Q: The target is a bacterial Lcl C-terminal domain-containing protein, or possibly one domain of it: MEERFIVEKDKVVLDKQTGLMWQRGASTDRIVWKDGFEYIQKLNADNFGGYIDWRYPTKEELASLIVPDENRISGLYIDPVFEKQRNCWSSTQCEGHGHQACYADFYYGDMYVVEENYANFFVRAVRTGNGD

The starting design is an antibody Fv, numbered sequentially along each chain: VH: EVQLVQSGAEVKKPGSSVKVSCKASGGTFSSYVISWVRQAPGQGLEWMGVIITIYGTTNYAQKFQGRVTITADESTSTAYMELSSLRSEDTAVYYCARNFDRDYNPLSFYYWGQGTLVTVSS VL: NFMLTQPHSVSESPGKTVTISCTRSSGSEKRPNFQWYQQRPGSAPTTVIYDDGIRPSGVPDRFSGSIDSSSNSASLTISGLKTEDEADYYCQSSDRSLYTVVFGGGTKLTVL

The predicted pose of the binder on its target:
């Protein structure tokens, strides 16, 4: 069985199933949803992992990291190559009347919605992999 | 440290309304989720509804839909529960409850108010 | 909409261990959520286990919670029972997509 996730330079994870590349970690602090856009700009300005095309993941992209079975060591529904951030924002607003954004809860292994202005979660950046 | 302090006991007549307050003190109004829970004498805990405070989004238990209104005033760090068309079976202690400040599970109650007894009698 | 089922009562001697069960009637989240509250007579509830099995500050480590996702259930375990543990215990779960909350019927713990 071929490994789905390949770690590069301790900083970046290639997902061979989706062709996406991910930050192995996330933002240093939990932040409000809107500040995630600034975090992505900073990550690109800093050339994180040698890349400048990082994005704020959509709900669908972030959901692709949720795995069927909990890892027995971390207790999370994400591959243990990733750092153990439990809650991560997506860029997707999930309700028709606004101000709620979608996020992943890797402890419960699903996508949820919450009020964007007061909740504080991590942001794990994504990019479209193009081979290298 | 957050404390939830509720308004005092009330005696009401059938058909009237009651409005109970719940004020956060000793901290910030950092949670987005306030629930109201009641307990009739000798009975268990019964969830009434929830407010997500930033835009006043509410969800009510089906049993109370149409009779309960939950509101919040962020400027005073106070949530309110109003129950209308009171009946004797609405005699209960009414509690407010709130999640922990870390936003792990918004429907998990970490802080509890002291309770407000509402007695409905003729 | 789901229901939570708890035993009506449990009893055990001081120093022993008791386990209180809570079963959720339906729902298929990968991991169901459960919380536990203690209520002594004449008092407001207090939280003994919340979110992912965490004990609030001041709750002794002899209180523990566990979740069995395959049986859609949870257990509260109290070891080294003390007479002060005599109380009603409520489990609680929620539908986090619909923002609804359900309590179990409560379990009276007698320490004798």
């Amino acid at each position: 069985m071929e490994e789905r996730f390949i770690v590069e330079k301790d900083k970046v994870v290639l997902d061979k199933q989706t062709g996406l590349m991910w930050q192995r970690g996330a933002s240093t602090d939990r932040i409000v949803w809107k500040d995630g856009f600034e975090y992505i700009q900073k990550l690109n300005a800093d050339n994180f992992g040698g890349y400048i095309d990082w994005r704020y993941p959509t709900k669908e992209e972030l959901a692709s990291l949720i795995v069927p079975d909990e890892n027995r060591i971390s207790g999370l529904y994400i591959d243990p190559v990733f750092e153990k951030q439990r809650n991560c924002w997506s860029s997707t607003q999930c309700e028709g009347h606004g101000h709620q954004a979608c996020y992943a809860d890797f402890y419960y292994g699903d996508m949820y919605v919450v009020e964007e202005n007061y909740a504080n979660f991590f942001v794990r950046a994504v990019r479209t992999g193009n081979g290298d | 440290e957050v404390q939830l302090v509720q308004s005092g006991a009330e005696v009401k007549k059938p058909g009237s309304s009651v409005k109970v307050s719940c004020k956060a003190s000793g901290g910030t109004f950092s949670s987005y989720v306030i629930s109201w829970v009641r307990q009739a004498p000798g009975q268990g805990l019964e969830w009434m509804g929830v407010i997500i405070t930033i835009y006043g989004t509410t969800n009510y238990a089906q049993k109370f839909q149409g009779r309960v209104t939950i509101t919040a005033d962020e400027s005073t760090s106070t949530a309110y529960m109003e129950l209308s068309s009171l009946r004797s079976e609405d005699t209960a202690v009414y509690y407010c409850a709130r999640n922990f400040d870390r936003d792990y599970n918004p429907l998990s109650f970490y802080y509890w108010g002291q309770g407000t007894l509402v007695t409905v009698s003729s | 909409n789901f229901m939570l089922t708890q035993p009506h009562s449990v009893s055990e001697s001081p120093g022993k261990t008791v386990t209180i069960s809570c079963t959720r009637s339906s729902g298929s989240e990968k991991r169901p959520n459960f919380q536990w509250y203690q209520q002594r007579p004449g008092s407001a509830p207090t939280t003994v286990i919340y979110d992912d099995g965490i004990r609030p500050s001041g709750v002794p480590d002899r209180f523990s919670g566990s979740i069995d996702s395959s049986s859609n259930s949870a257990s509260l375990t109290i070891s080294g029972l003390k007479t002060e543990d005599e109380a009603d215990y409520y489990c609680q779960s929620s539908d986090r997509s619909l923002y609804t909350v359900v309590f179990g019927g409560g379990t009276k713990l007698t320490v004798l």

How does it sit?

A: All structures and binding outcomes here are computed predictions, not measurements. The light chain lies against target Tyr77, Tyr107, Tyr108 and Tyr112, with salt bridges to Glu70, Arg86 and Asp105. The heavy chain meets the target around Glu115 and Arg30. Residues without a chain label belong to the target.

Q: What about light-chain Lys30 to Met with light-chain Arg96 to Ile?

A: The lysine rests against Pro68, Tyr77 and Gly109. The arginine pairs with Asp105, hydrogen-bonds to Tyr103 and lies against Tyr108 and Tyr112. This mutant is predicted to weaken binding greatly. It has no reliable pose, perhaps because hydrophobic side chains cannot replace the polar bonds.

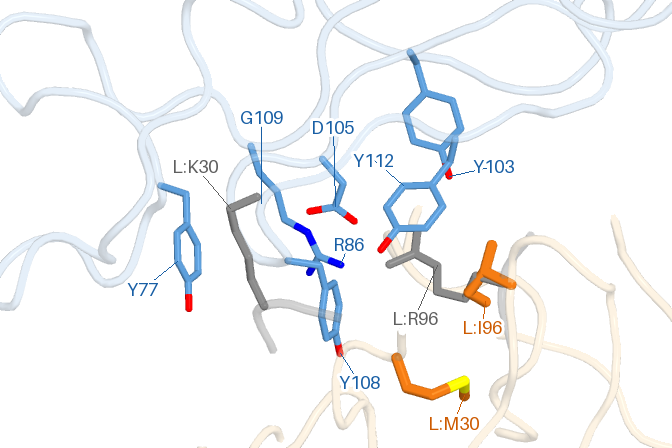
Light-chain Arg96 to Ile and Lys30 to Met are overlaid on the earlier pose, old side chains gray, new ones orange, and target residues including Tyr77 and Asp105 blue. In every panel, a dashed line is a polar contact in that particular model; some don't hold up in repeat predictions, and the text doesn't count them.

Q: And heavy-chain Ile52 to Val, with light-chain mutations Asp51 to Tyr and Arg96 to Met?

A: The isoleucine touches Glu115, while the aspartate and arginine pair with Arg86 and Asp105. The mutant comes out behind in the prediction. Its placement is uncertain, and removing both salt bridges may be responsible.

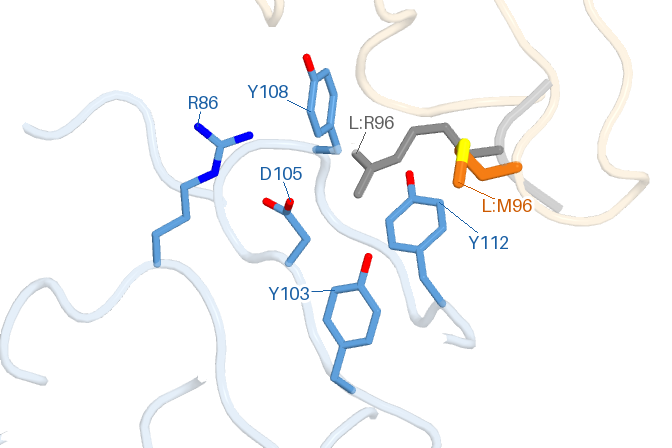
Light-chain Arg96 to Met is shown with target Asp105 and Tyr112.

Q: What of heavy-chain Tyr55 to His with light-chain Lys30 to Thr?

A: The tyrosine contacts His99, Glu115 and Asn117, and the lysine hydrogen-bonds to the Gly109 backbone. The pair is predicted to be very damaging. No dependable pose emerges; the shorter replacements may not reach those partners.

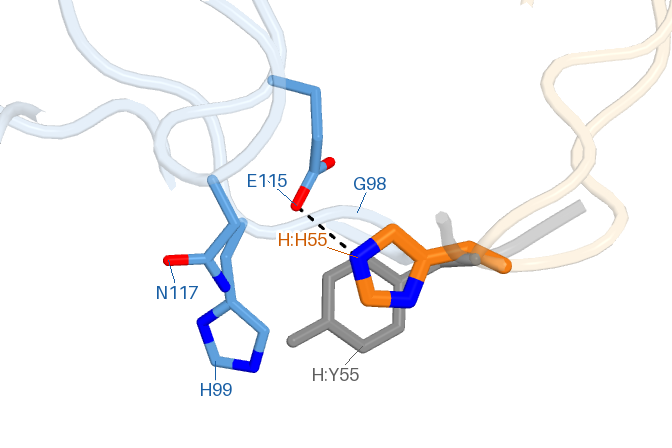
Heavy-chain Tyr55 to His appears with target His99, Glu115 and Asn117.

Q: How about heavy-chain mutations Tyr55 to Phe and Asp103 to Ser, with light-chain Arg96 to Leu?

A: The originals bond to Asn117, the Asn120 backbone and Asp105, respectively. The mutant is predicted to diminish binding sharply. Its pose is unresolved, though losing several polar groups is a plausible cause.

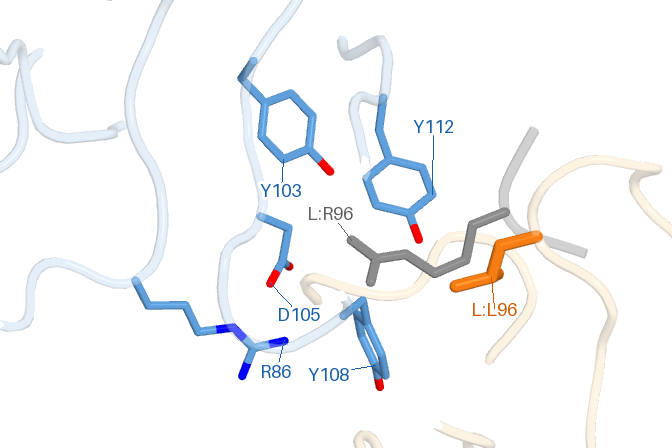
Light-chain Arg96 to Leu appears with target Tyr103 and Asp105.

Q: And heavy-chain Thr57 to Val with light-chain Asn33 to Gly?

A: The threonine grazes Glu115, and the asparagine rests on Tyr108. This mutant is predicted to strengthen binding and becomes the working design. The valine finds no steady partner and the glycine only brushes Tyr108, but the pose shifts. Heavy-chain Tyr55 trades His99 and Asn117 for His97 and Gln100, and heavy-chain Tyr104 reaches Val114. That resettling may explain the gain.

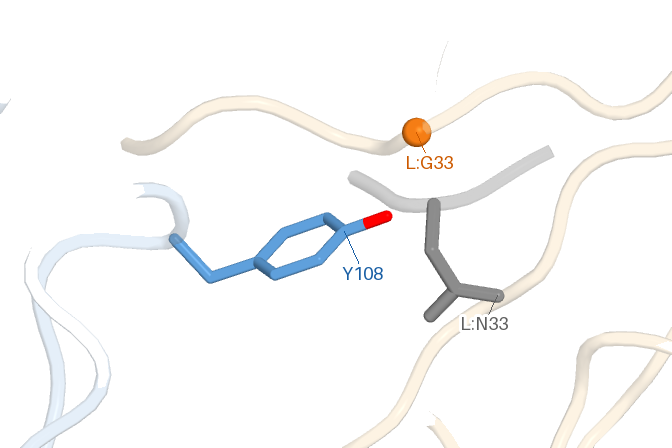
Light-chain Asn33 to Gly is shown beside target Tyr108.

Q: What about light-chain mutations Arg31 to His, Asp51 to Tyr and Asp52 to Glu?

A: The arginine pairs with Glu70 and hydrogen-bonds to the Gly75 and Tyr107 backbones. The first aspartate pairs with Arg86, and both contact Tyr107. The mutant falls far behind the working design in the prediction. Its pose is unclear, but histidine probably lacks arginine's reach and charge.

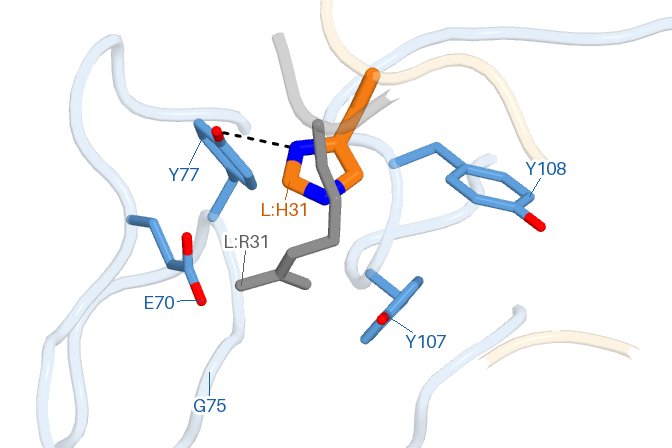
Light-chain Arg31 to His appears with target Glu70, Gly75 and Tyr107.

Q: And heavy-chain Arg102 to Gly, with light-chain mutations Glu29 to Lys and Ser97 to Lys?

A: The arginine skims target Arg30, and the others have no lasting contact. The combination is predicted to be advantageous and becomes the working design. Light-chain Lys97 pairs with Asp110 and lies along Tyr112, suiting its charged tip and hydrocarbon stem. It is the only replacement in steady contact, though its contribution is not isolated.

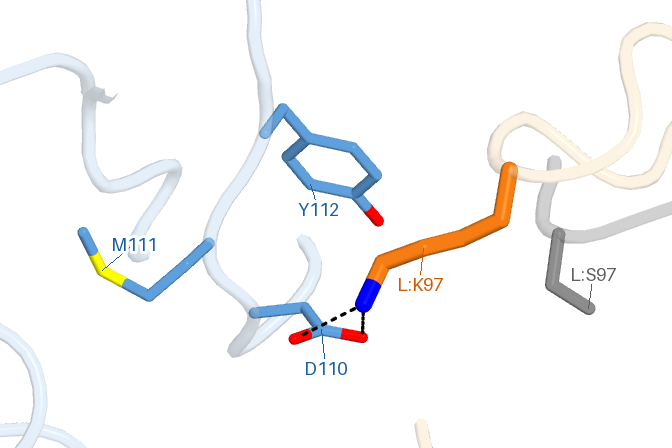
Light-chain Ser97 to Lys is shown with target Asp110 and Tyr112.

Q: What of heavy-chain Asp103 to Gly with light-chain Arg96 to Leu?

A: The aspartate now pairs with target Arg30, and the arginine still holds Asp105. The mutant is predicted to weaken binding severely. It cannot be placed reliably, possibly because both charge pairs disappear.

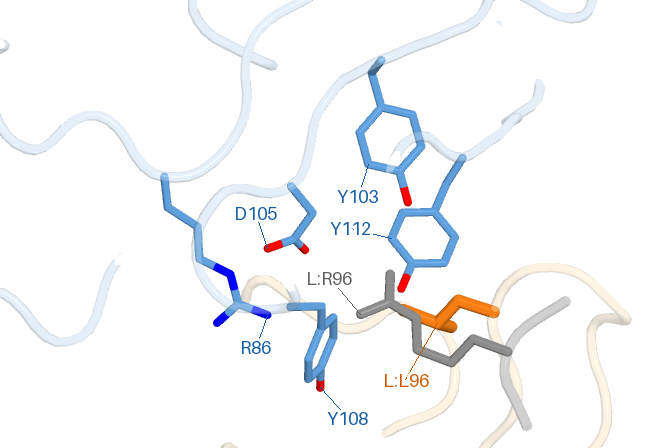
Light-chain Arg96 to Leu is drawn with target Asp105 and Tyr108.

Q: And light-chain mutations Gln35 to Trp and Arg96 to Val?

A: The glutamine brushes Tyr108, while the arginine reaches Asp105 among the tyrosines. The pair is predicted to be highly damaging. The pose shifts, with tryptophan only grazing Tyr108 and valine scarcely reaching Tyr112. A short, neutral branch seems unable to do arginine's job.

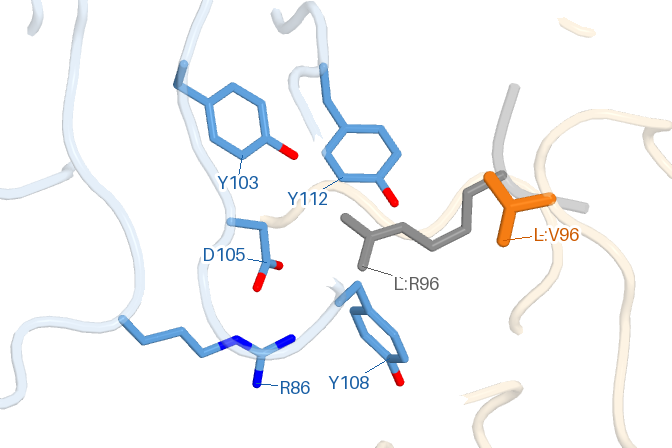
Light-chain Arg96 to Val appears with target Asp105 and Tyr112.

Q: How about heavy-chain Val57 to Tyr with light-chain Arg31 to Tyr?

A: The valine now touches His97, and the arginine pairs with Glu70. This is predicted to diminish binding greatly. No clear pose results; tyrosine cannot keep the salt bridge and might crowd His97.

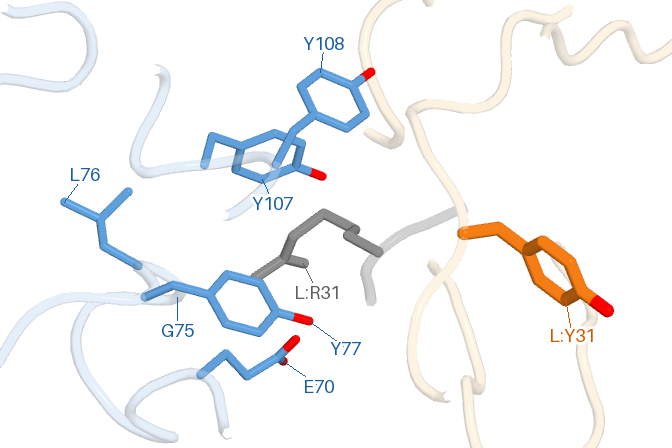
Light-chain Arg31 to Tyr is overlaid on the earlier pose near target Glu70 and Tyr77.

Q: And heavy-chain mutations Ser31 to Arg and Tyr55 to Trp, with light-chain Arg96 to Ser?

A: The serine touches Tyr118, the tyrosine hydrogen-bonds to Glu115 and the His97 backbone, and the arginine holds Asp105. The mutant comes out far behind in the prediction. Its placement is doubtful, so added bulk and lost bonds both remain suspects.

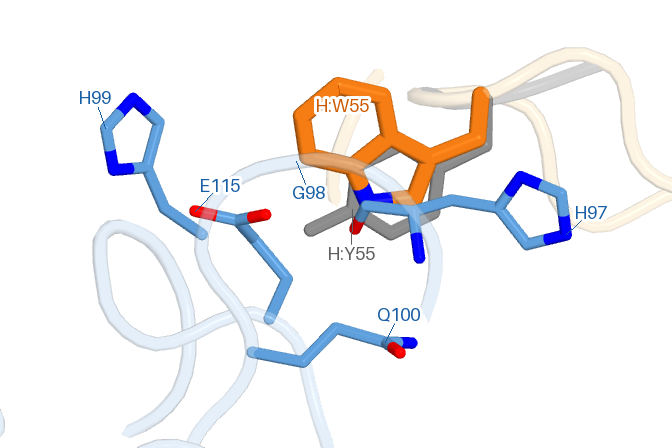
Heavy-chain Tyr55 to Trp is overlaid on the earlier pose near target His97 and Glu115.

Q: What about heavy-chain mutations Tyr55 to Phe and Asp103 to Gly?

A: The tyrosine bonds to His97 and Glu115, and the aspartate to target Arg30. The pair is predicted to weaken binding sharply. Phenylalanine still lies against His97 and Gln100 but makes neither hydrogen bond, and glycine loses contact. The missing hydroxyl, the missing salt bridge or a looser loop could each matter.

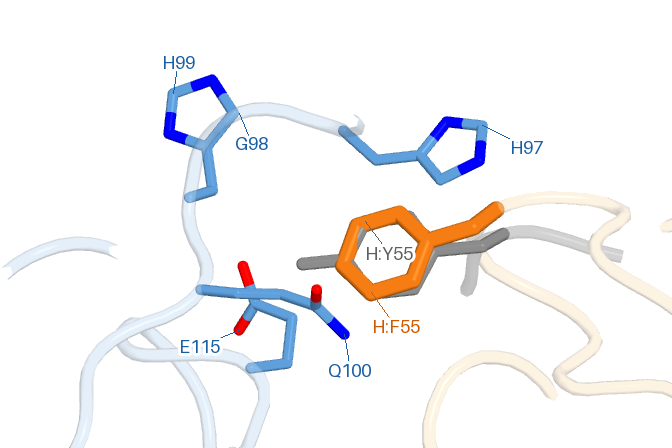
Heavy-chain Tyr55 to Phe appears with target His97, Gln100 and Glu115.

Q: And heavy-chain Tyr104 to Asn with light-chain Arg96 to Ser?

A: The tyrosine lies against Val114 and Phe121, and the arginine pairs with Asp105. This mutant is predicted to be severely damaging. It has no trustworthy pose; the smaller side chains probably sacrifice both hydrophobic contact and charge pairing.

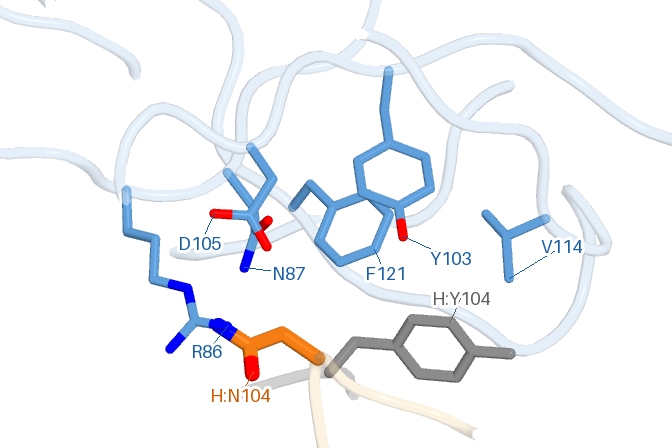
Heavy-chain Tyr104 to Asn is overlaid on the earlier pose near target Val114 and Phe121.

Q: What of heavy-chain Tyr55 to Phe, with light-chain mutations Arg96 to Tyr and Tyr99 to Ile?

A: The first two bond to Glu115 and Asp105, while the third now lacks a steady partner. The mutant is predicted to diminish binding steeply. The pose is undetermined, but aromatic rings may be poor substitutes for those polar bonds.

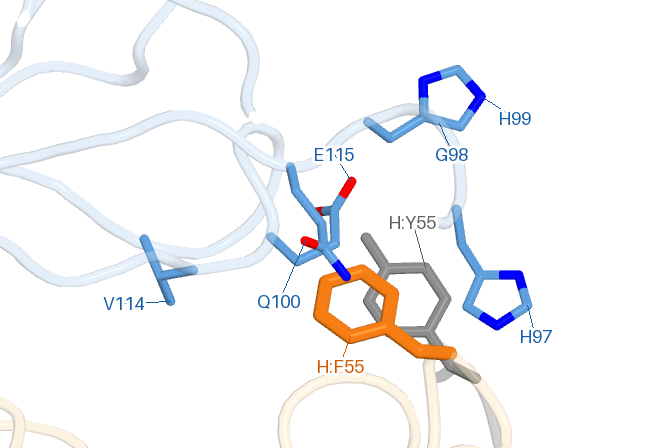
Heavy-chain Tyr55 to Phe is drawn with target His97 and Glu115.

Q: And heavy-chain mutations Ser30 to Ile and Ile54 to Asn, with light-chain Asp51 to Ile?

A: The serine grazes Tyr118, the isoleucine rests on Glu115 and Tyr118, and the aspartate bonds to Arg86, Tyr107 and Tyr108. The mutant lands far behind in the prediction. Neither heavy-chain replacement holds contact, and light-chain Ile51 merely brushes Tyr108, suggesting losses on both chains.

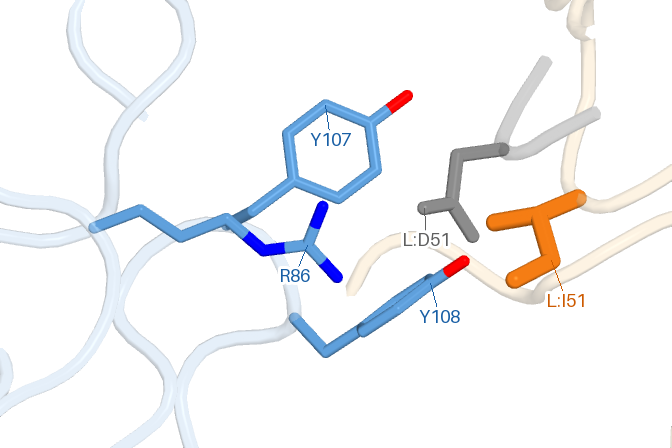
Light-chain Asp51 to Ile appears with target Arg86, Tyr107 and Tyr108.

Q: How about light-chain mutations Gly33 to Asp and Ile54 to Lys?

A: The originals only skim Tyr108 and Arg86, respectively. The pair is predicted to boost binding greatly and becomes the working design. The aspartate settles against Tyr108, while heavy-chain Tyr104 gains contact with Ala119 and hydrogen bonds to Tyr103 and Asn120, which may explain the gain. The lysine sits near the like-charged Arg86, so its own contact suggests no benefit.

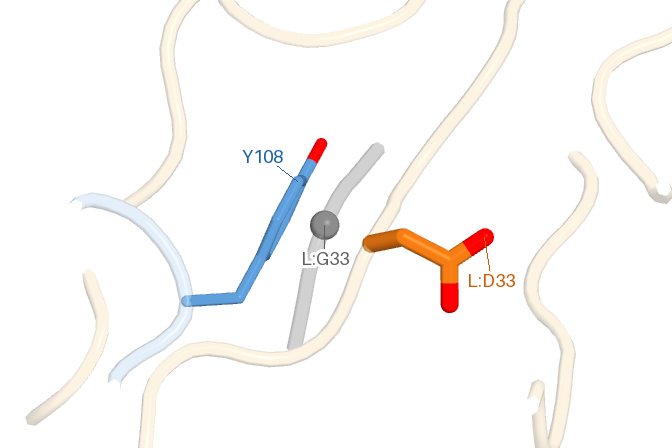
Light-chain Gly33 to Asp is shown beside target Tyr108.

Q: And heavy-chain Ser30 to Lys, with light-chain mutations Asp33 to Leu and Asp52 to Ala?

A: The serine grazes Tyr118, the first aspartate touches Tyr108, and the second now pairs with Arg86 beside Tyr107. The mutant is predicted to weaken binding. The lysine finds no partner, while leucine and alanine keep the tyrosine contacts, pointing to lost negative charge near Arg86 as a likely cause.

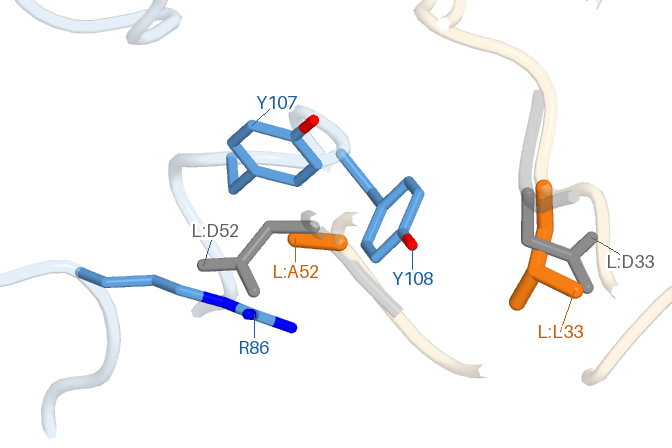
Light-chain mutations Asp52 to Ala and Asp33 to Leu appear with target Arg86, Tyr107 and Tyr108.

Q: Which design ranks best overall?

A: It carries heavy-chain mutations Thr57 to Val and Arg102 to Gly, and light-chain mutations Glu29 to Lys, Asn33 to Asp, Ile54 to Lys and Ser97 to Lys. It comes out far ahead of the start in the prediction, with a confidently modelled interface: VH: EVQLVQSGAEVKKPGSSVKVSCKASGGTFSSYVISWVRQAPGQGLEWMGVIITIYGVTNYAQKFQGRVTITADESTSTAYMELSSLRSEDTAVYYCARNFDGDYNPLSFYYWGQGTLVTVSS VL: NFMLTQPHSVSESPGKTVTISCTRSSGSKKRPDFQWYQQRPGSAPTTVIYDDGKRPSGVPDRFSGSIDSSSNSASLTISGLKTEDEADYYCQSSDRKLYTVVFGGGTKLTVL

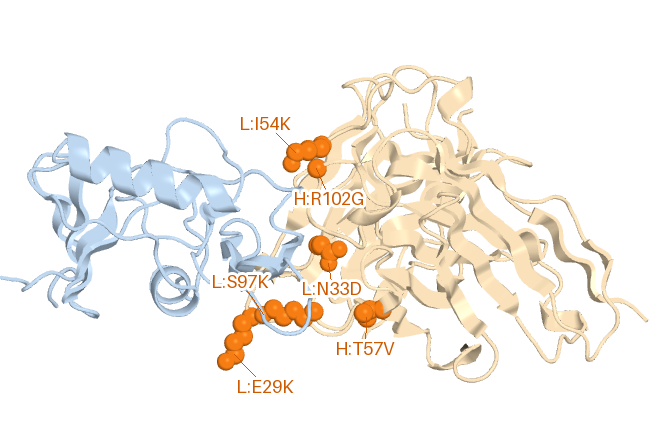
The whole complex shows the target pale blue, the binder pale orange, and side chains differing from the start as orange spheres.

Q: What does this target want from a binder?

A: The predictions favor complementary charges around the target's tyrosines. On the light chain, that means long, positive side chains at positions 31, 96 and 97 for target Glu70, Asp105 and Asp110, and aspartates at 51 and 52 for target Arg86. Light-chain Lys30 and light-chain Asp33 add packing against Tyr77 and Tyr108. On the heavy chain, they favor tyrosines at 55 and 104, combining ring packing with hydrogen bonds near Glu115 and Phe121.

They disfavor neutralizing those light-chain salt bridges or replacing those tyrosines. Every mutant lacking light-chain Arg96 falls behind, although each carries other mutations, so the weight of any single position remains an inference.